# Reading the interface between a minibinder and a DUF4160 protein

The surface this binder covers combines a helical face with a neighboring loop and strand, mixing charged side chains with hydrophobic patches. It belongs to a bacterial DUF4160 domain-containing protein, and the binder is a helical chain of 93 residues.

Target sequence: MTTKQLFRNKYRLEVREDDSPPMHAHLVGGSFDVLINLQTLACEGTFPRGLRDEVMAWVTANRNELIKEWKKWHQ

Starting binder: QNQAASAADRERFAARLADILVRFLQRHPRIFRSNPAALRAFVRVYERYLARFARAQSVAGLRRLERQAVRIFRRLLRRAQREARRRRRRRHQ

A model of the two together, with the target as the first chain:
Amino acid sequence: MTTKQLFRNKYRLEVREDDSPPMHAHLVGGSFDVLINLQTLACEGTFPRGLRDEVMAWVTANRNELIKEWKKWHQ
Amino acid sequence: QNQAASAADRERFAARLADILVRFLQRHPRIFRSNPAALRAFVRVYERYLARFARAQSVAGLRRLERQAVRIFRRLLRRAQREARRRRRRRHQ
Repeated sequence: MTTKQLFRNKYRLEVREDDSPPMHAHLVGGSFDVLINLQTLACEGTFPRGLRDEVMAWVTANRNELIKEWKKWHQ
Repeated sequence: QNQAASAADRERFAARLADILVRFLQRHPRIFRSNPAALRAFVRVYERYLARFARAQSVAGLRRLERQAVRIFRRLLRRAQREARRRRRRRHQ
């Protein structure tokens, strides 16, 4: 997996090499694991309180780079 | 036409609106780099319309929702552009 960004020195935004389609990233830390669809920006899972807006703004701004990272590992 | 919306239709329109959102950001990088609140406002609108796409019953409904979202993006961009101009003028006074 490749960590692309760290939020609040605790939660990692990462792209995993062995995940299945559709293209997605994970926000992970503690008991949280939020799947973020890179094509639609739809989310599965619960964000840490107060972090959703910051994470989604960052993912949106970097969506093309994240898709490129996913494709690098999934052909 | 009034075709019923499939899950694939809803996903397609969500992906298309995400592409549109990213194009706004890419065409105005200075605006969004200097104004994180504007970027967050765009994302909140996108998320609202993602939820509305999930409930739409027809492809025509999806198209109408997409047009609405784009109209709001344009309004938010004009607001952010005005804010950027005001900030520039204050620095030069």

Every structure here is a computer model, and every verdict on binding is a prediction drawn from such models, not a measurement. Each variant is built on, and compared with, the best design so far, called the incumbent.

## The target's loop and helical face

The binder's Tyr46, in helix 3, rests on target Thr40 and Leu41 and hydrogen-bonds to the Thr40 backbone. Would phenylalanine in its place be predicted to bind better or worse?

Result: Worse, so the starting design stays. No reliable binding pose emerges. Phenylalanine lacks only the hydroxyl, which suggests that a wholly nonpolar ring suits this spot poorly.

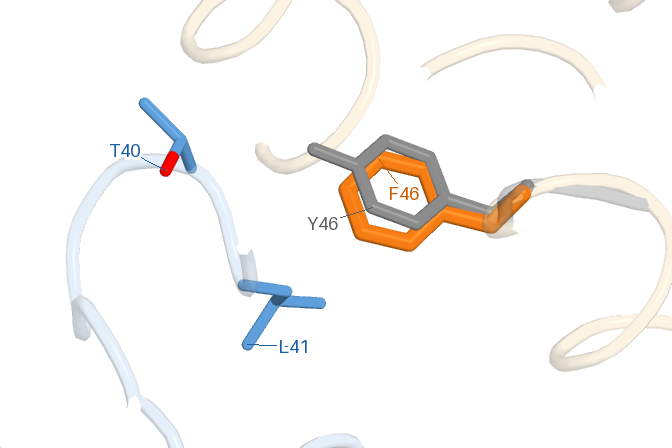
Phenylalanine in place of Tyr46, overlaid on the earlier pose near target Thr40 and Leu41, with the old side chain gray, the new one orange and target residues blue. Only one of the repeated predictions is pictured each time, with dashes for its possible hydrogen bonds; a bond that most other predictions lack is treated as absent in the text.

The binder's Leu25, in helix 1, lies against target Thr60 and Ala61. What happens to predicted affinity with valine in its place?

Result: It rises, and this variant becomes the incumbent. Val25 touches only Ala61 in this model. A shorter hydrophobic side chain may let the helices sit together more comfortably.

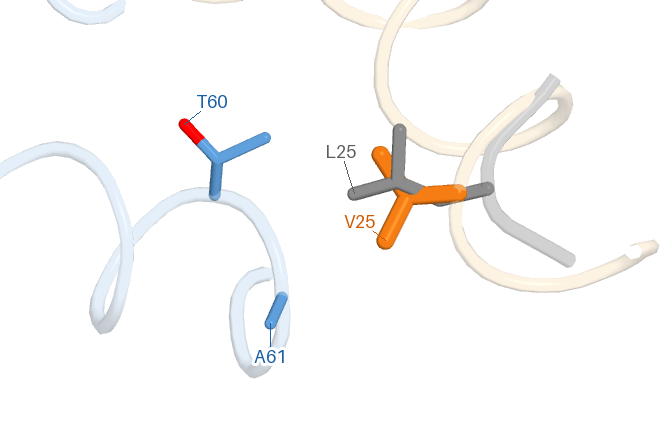
Valine in place of Leu25, beside target Thr60 and Ala61.

The binder's Arg40, in helix 3, leans on target Asp53. Were tyrosine to replace it, how would the binder fare in the model?

Result: Likely better than the incumbent, and the tyrosine is carried forward. It spans target Asp53, Glu54 and Ala57, although binder Val43 loses contact with target Thr60. The broad ring may cover this patch better than a flexible arginine.

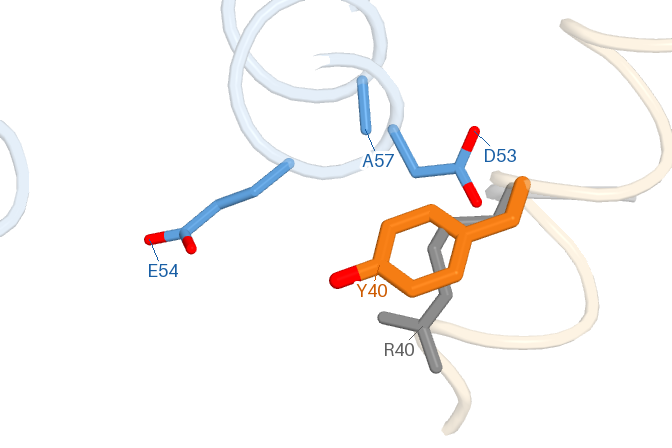
Tyrosine in place of Arg40, with target Asp53, Glu54 and Ala57.

The binder's Ser6, in an early loop, has no lasting contact with the target. Which way does predicted affinity move with threonine in its place?

Result: It stays put, and serine remains. Threonine does not engage the target either.

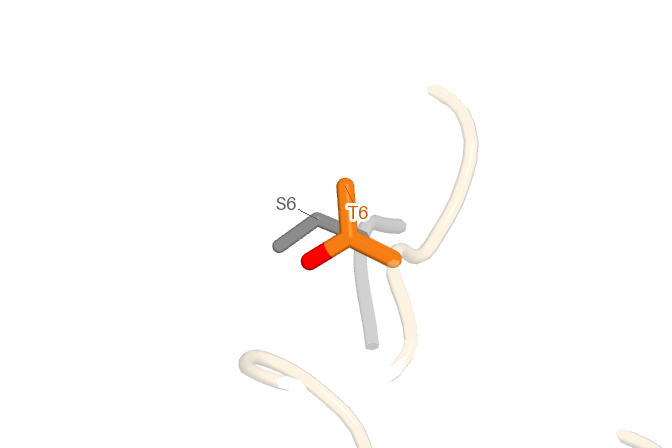
Threonine in place of Ser6, with no target residue close enough to show.

The binder's Ala18, in helix 1, nestles against target Thr40 and Leu41. Suppose leucine took its place. Would the model predict a poorer binder?

Result: Yes, a far poorer one, so alanine stays. The variant has no dependable pose. The likely cause is crowding, with leucine too large for the space a methyl group fills.

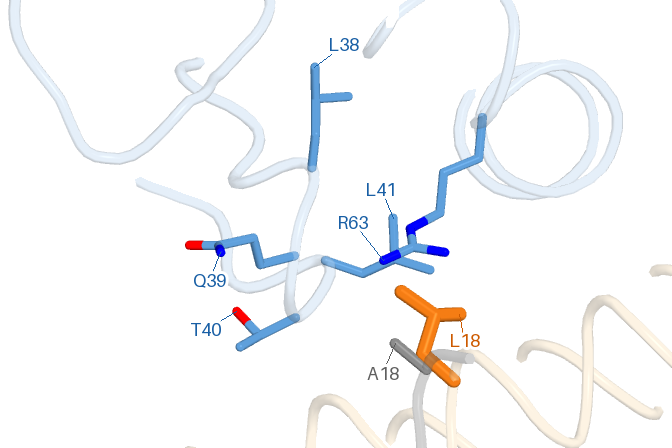
Leucine in place of Ala18, among target Leu38, Gln39, Thr40, Leu41 and Arg63.

## Around target Arg52 and Thr40

In binder helix 3, Phe42 has no persistent target contact, while Glu47 forms a salt bridge with target Arg52. Would leucine in place of Phe42, together with serine in place of Glu47, be predicted to bind better or worse?

Result: Better, and both substitutions are kept. Ser47 hydrogen-bonds to Arg52, while Leu42 stays out of contact. Binder Val43 and Arg44 gain packing against target Ala57 and Asp53, respectively, and binder Ala15 loses its packing with target Gln39. Glu47 sat near target Asp53 in the starting design, so removing its charge may ease repulsion, but neither substitution can be credited alone.

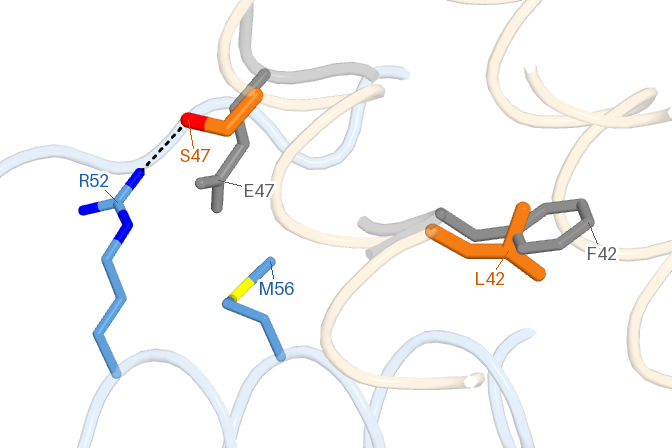
Leucine in place of Phe42 and serine in place of Glu47, with target Arg52 and Met56.

The binder's Glu11, in helix 1, grazes target Thr40. What happens to predicted affinity with aspartate in its place?

Result: It holds steady, and glutamate stays. Aspartate keeps the same charge and a similarly faint contact.

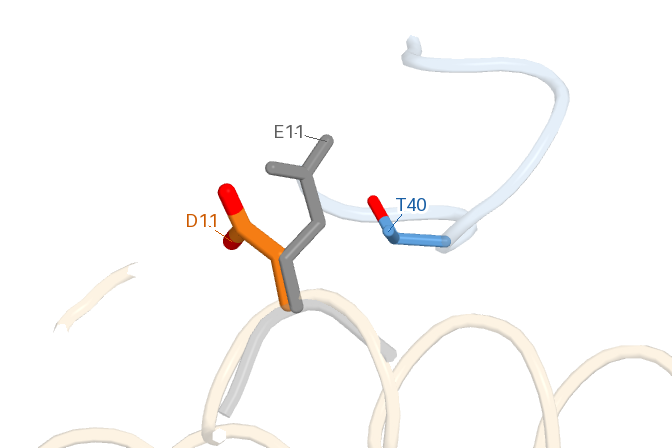
Aspartate in place of Glu11, near target Thr40.

The binder's Ala18 still sits against target Thr40 and Leu41. Were the present incumbent to carry leucine there, how would it fare in the model?

Result: Likely far worse, so alanine is retained. Again no trustworthy pose appears. The same outcome in two backgrounds strengthens the inference that space is tight here.

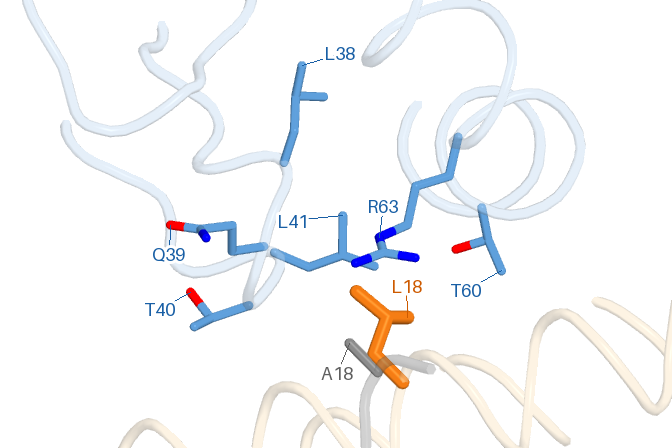
Leucine in place of Ala18, with target Leu38, Gln39, Thr40, Leu41, Thr60 and Arg63.

The binder's Tyr46 still contacts target Thr40 and Leu41, with a hydrogen bond to the Thr40 backbone. Which way does predicted affinity move with histidine in its place?

Result: Upward, making this the incumbent. His46 rests on Leu41 alone, so the hydrogen bond is evidently dispensable. Tyrosine and histidine both carry polar atoms that phenylalanine lacks, which may matter here, though the contacts do not explain histidine's advantage.

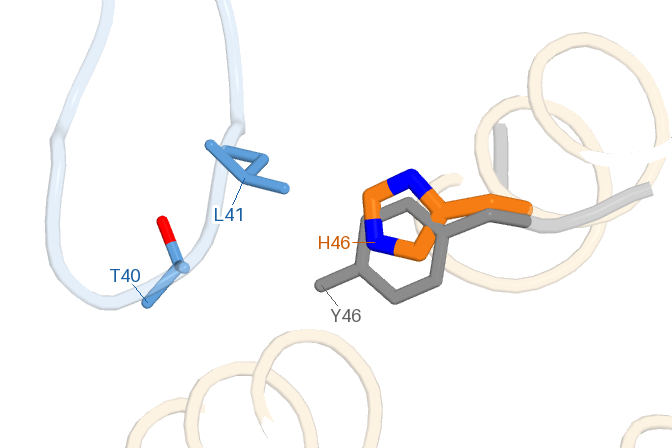
Histidine in place of Tyr46, beside target Thr40 and Leu41.

## The rim and the region of target Asp53

The binder's Arg23, in helix 1, and Asn35, in a loop, make no sustained target contact. Suppose glutamine replaced Arg23 and aspartate replaced Asn35. Would predicted binding be poorer?

Result: No, about as good as before, and neither is adopted. Both remain out of contact, which probably explains why the shift in charge matters little.

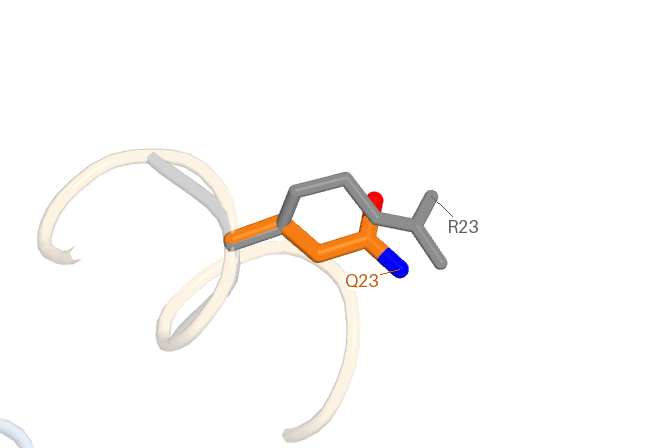
Glutamine in place of Arg23, with no target residue in range.

The binder's Ala15, in helix 1, brushes target Gln39, Thr40 and Arg63. Would valine in its place be predicted to bind better or worse?

Result: Neither, so the incumbent stands. Val15 settles against Gln39. This edge seems to have room for a larger side chain without rewarding it.

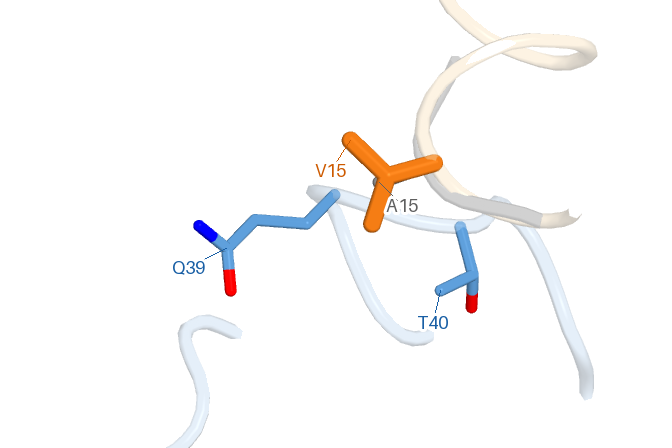
Valine in place of Ala15, near target Gln39 and Thr40.

The binder's Ala4, in the opening loop, has no regular target contact. What happens to predicted affinity with proline in its place?

Result: It holds steady, and alanine remains. Proline restricts the backbone, but apparently too far from the interface to matter.

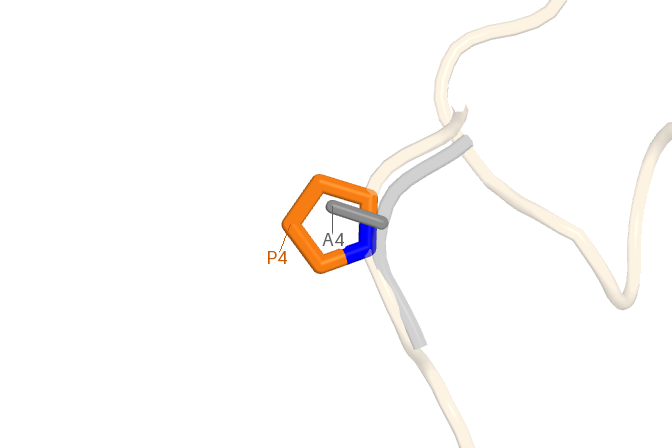
Proline in place of Ala4, with no target residue nearby.

The binder's Arg44, in helix 3, lies against target Asp53 and forms a salt bridge with it. Were tyrosine to replace it, how would the binder fare in the model?

Result: Likely worse, so arginine stays. Tyr44 finds no stable contact, and binder Ser47 loses its hydrogen bond to target Arg52. Losing the positive partner for Asp53 is the probable cost.

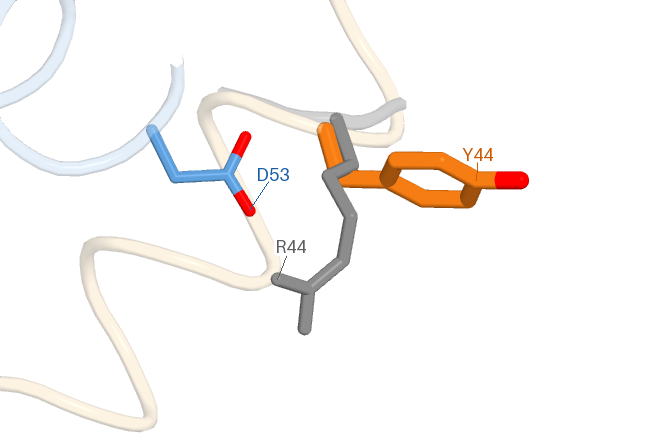
Tyrosine in place of Arg44, with target Asp53.

## The binder's ends and the target's helical face

The binder's Arg88, in helix 4, holds no contact with the target. Which way does predicted affinity move with glycine in its place?

Result: It stays put, and arginine is retained. Glycine makes no contact either, and any loosening of the helix appears not to reach the interface.

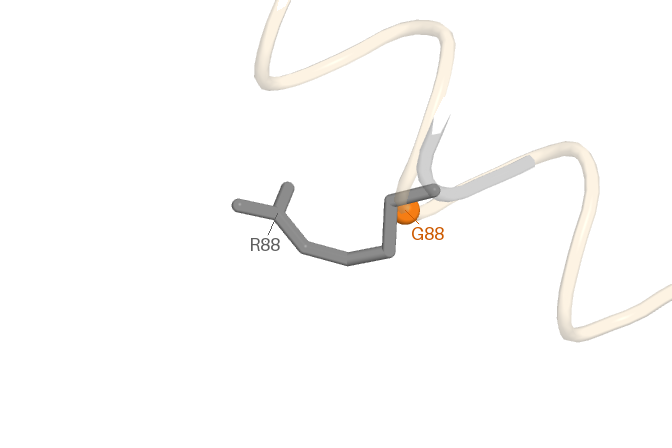
Glycine in place of Arg88, with no target residue close by.

The binder's Gln26, in helix 1, skims target Asn64. Suppose threonine took its place. Would the model predict a poorer binder?

Result: No, about as good as before, and glutamine stays. Thr26 lightly touches target Ala61 instead. Binder Ser47 loses its hydrogen bond to target Arg52, suggesting that this bond alone is not decisive.

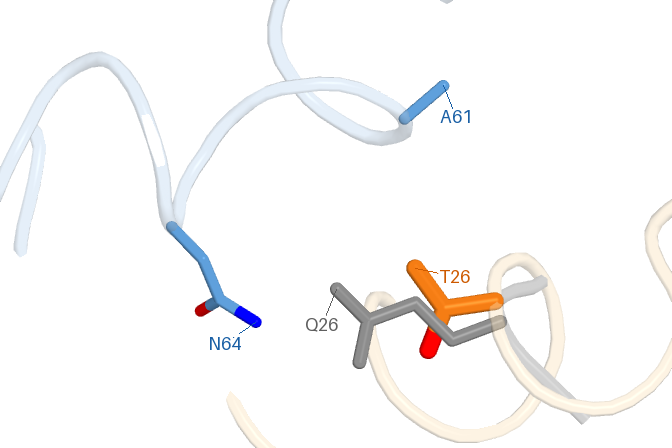
Threonine in place of Gln26, near target Ala61 and Asn64.

The binder's Arg90, in helix 4, has no consistent target contact. Would leucine in its place be predicted to bind better or worse?

Result: About the same, so the incumbent stands. Leucine finds no target surface to bury itself against.

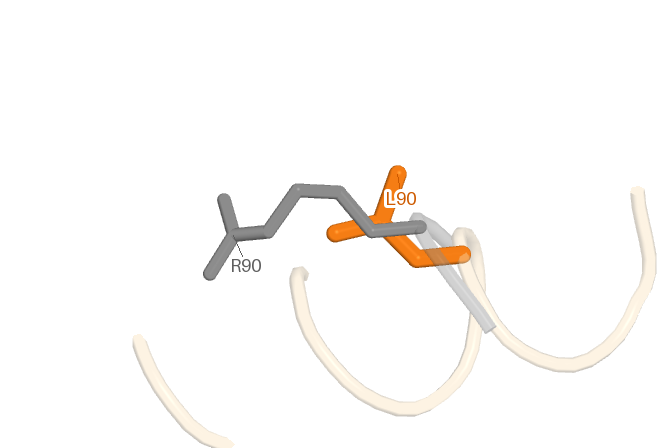
Leucine in place of Arg90, with no target residue within reach.

The binder's Ser6 remains clear of the target. What happens to predicted affinity when threonine replaces it in this incumbent?

Result: It holds steady again, and serine stays. Threonine still has no lasting partner on the target.

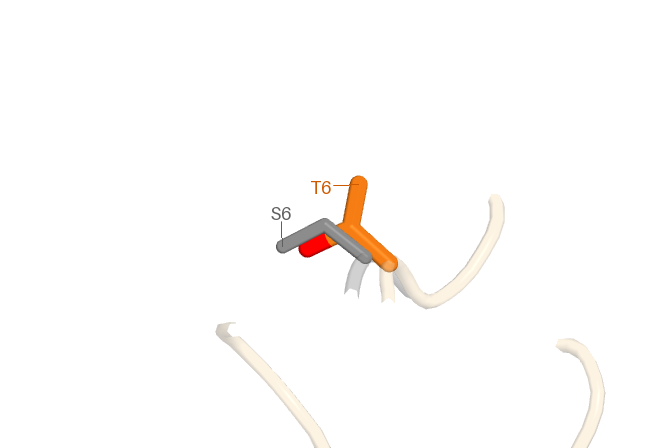
Threonine in place of Ser6, with no target residue near enough to draw.

The binder's Ala15 brushes target Gln39, Thr40 and Arg63, while its Ala37, in helix 3, has no firm contact. With valine in place of Ala15 and glutamate in place of Ala37, how would it fare in the model?

Result: Likely on par with the incumbent, and neither is kept. Val15 again meets Gln39, and Glu37 stays unengaged. Since valine alone changed little, the glutamate appears neutral too.

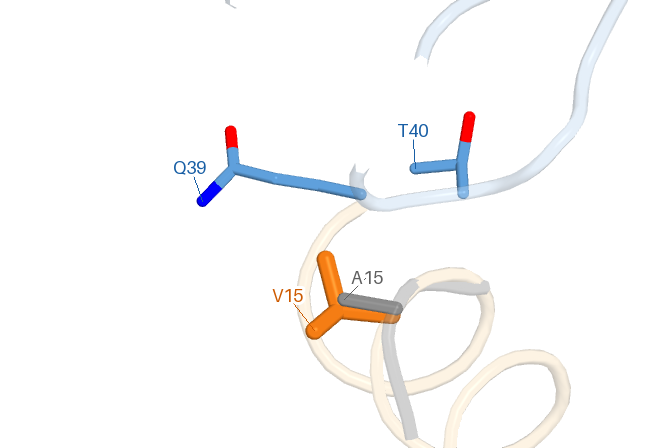
Valine in place of Ala15, beside target Gln39 and Thr40.

The binder's Tyr40 covers target Asp53, Glu54 and Ala57, and its Ser47 hydrogen-bonds to target Arg52. Which way does predicted affinity move with glutamine in place of Tyr40 and lysine in place of Ser47?

Result: Neither way, so the incumbent is unchanged. Gln40 touches only Asp53, while Lys47 lies against Arg52 despite their like charges. These contacts do not explain the tie, and the two effects cannot be separated.

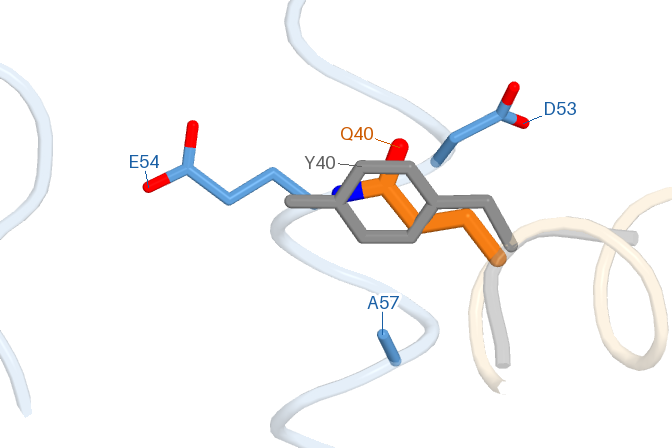
Glutamine in place of Tyr40, with target Asp53, Glu54 and Ala57.

## The whole interface

The best design carries Val25, Tyr40, Leu42, His46 and Ser47. It has a confidently modeled interface and is predicted to bind far better than the start.

Final binder: QNQAASAADRERFAARLADILVRFVQRHPRIFRSNPAALYALVRVHSRYLARFARAQSVAGLRRLERQAVRIFRRLLRRAQREARRRRRRRHQ

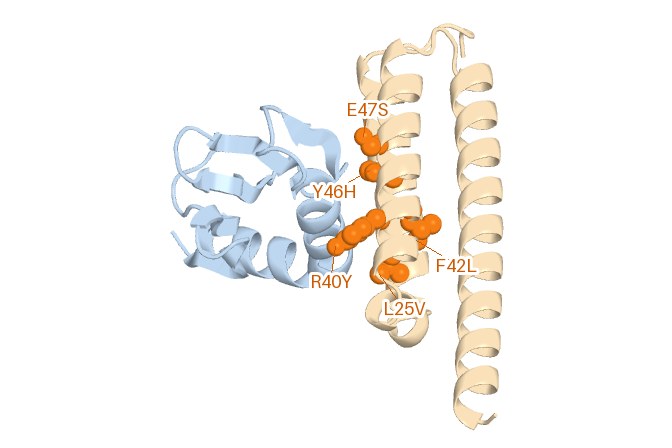
The final complex, with the target pale blue, the binder pale orange and side chains that differ from the start as orange spheres.

Against target Thr40 and Leu41, the predictions favor a small residue at binder position 18 and a ring with polar atoms at 46, with histidine the best tried. Leucine at 18 and phenylalanine at 46 are the choices to avoid.

Along the target's helical face, they favor compact valine at binder position 25, which meets both Thr60 and Ala61 in the final model. They also favor tyrosine over arginine at 40, and arginine over tyrosine at 44, opposite target Asp53. Serine at 47 is favored in company with leucine at 42, although glutamine at 40 paired with lysine at 47 does about as well as the final design.

The binder's Ala14, Leu21, Val22, Leu39, Val43 and Leu50 supply further nonpolar packing, and its Asp19 forms a salt bridge with target Arg63, but none was varied. Substitutions confined to the rim or the binder's ends leave predicted binding essentially unchanged.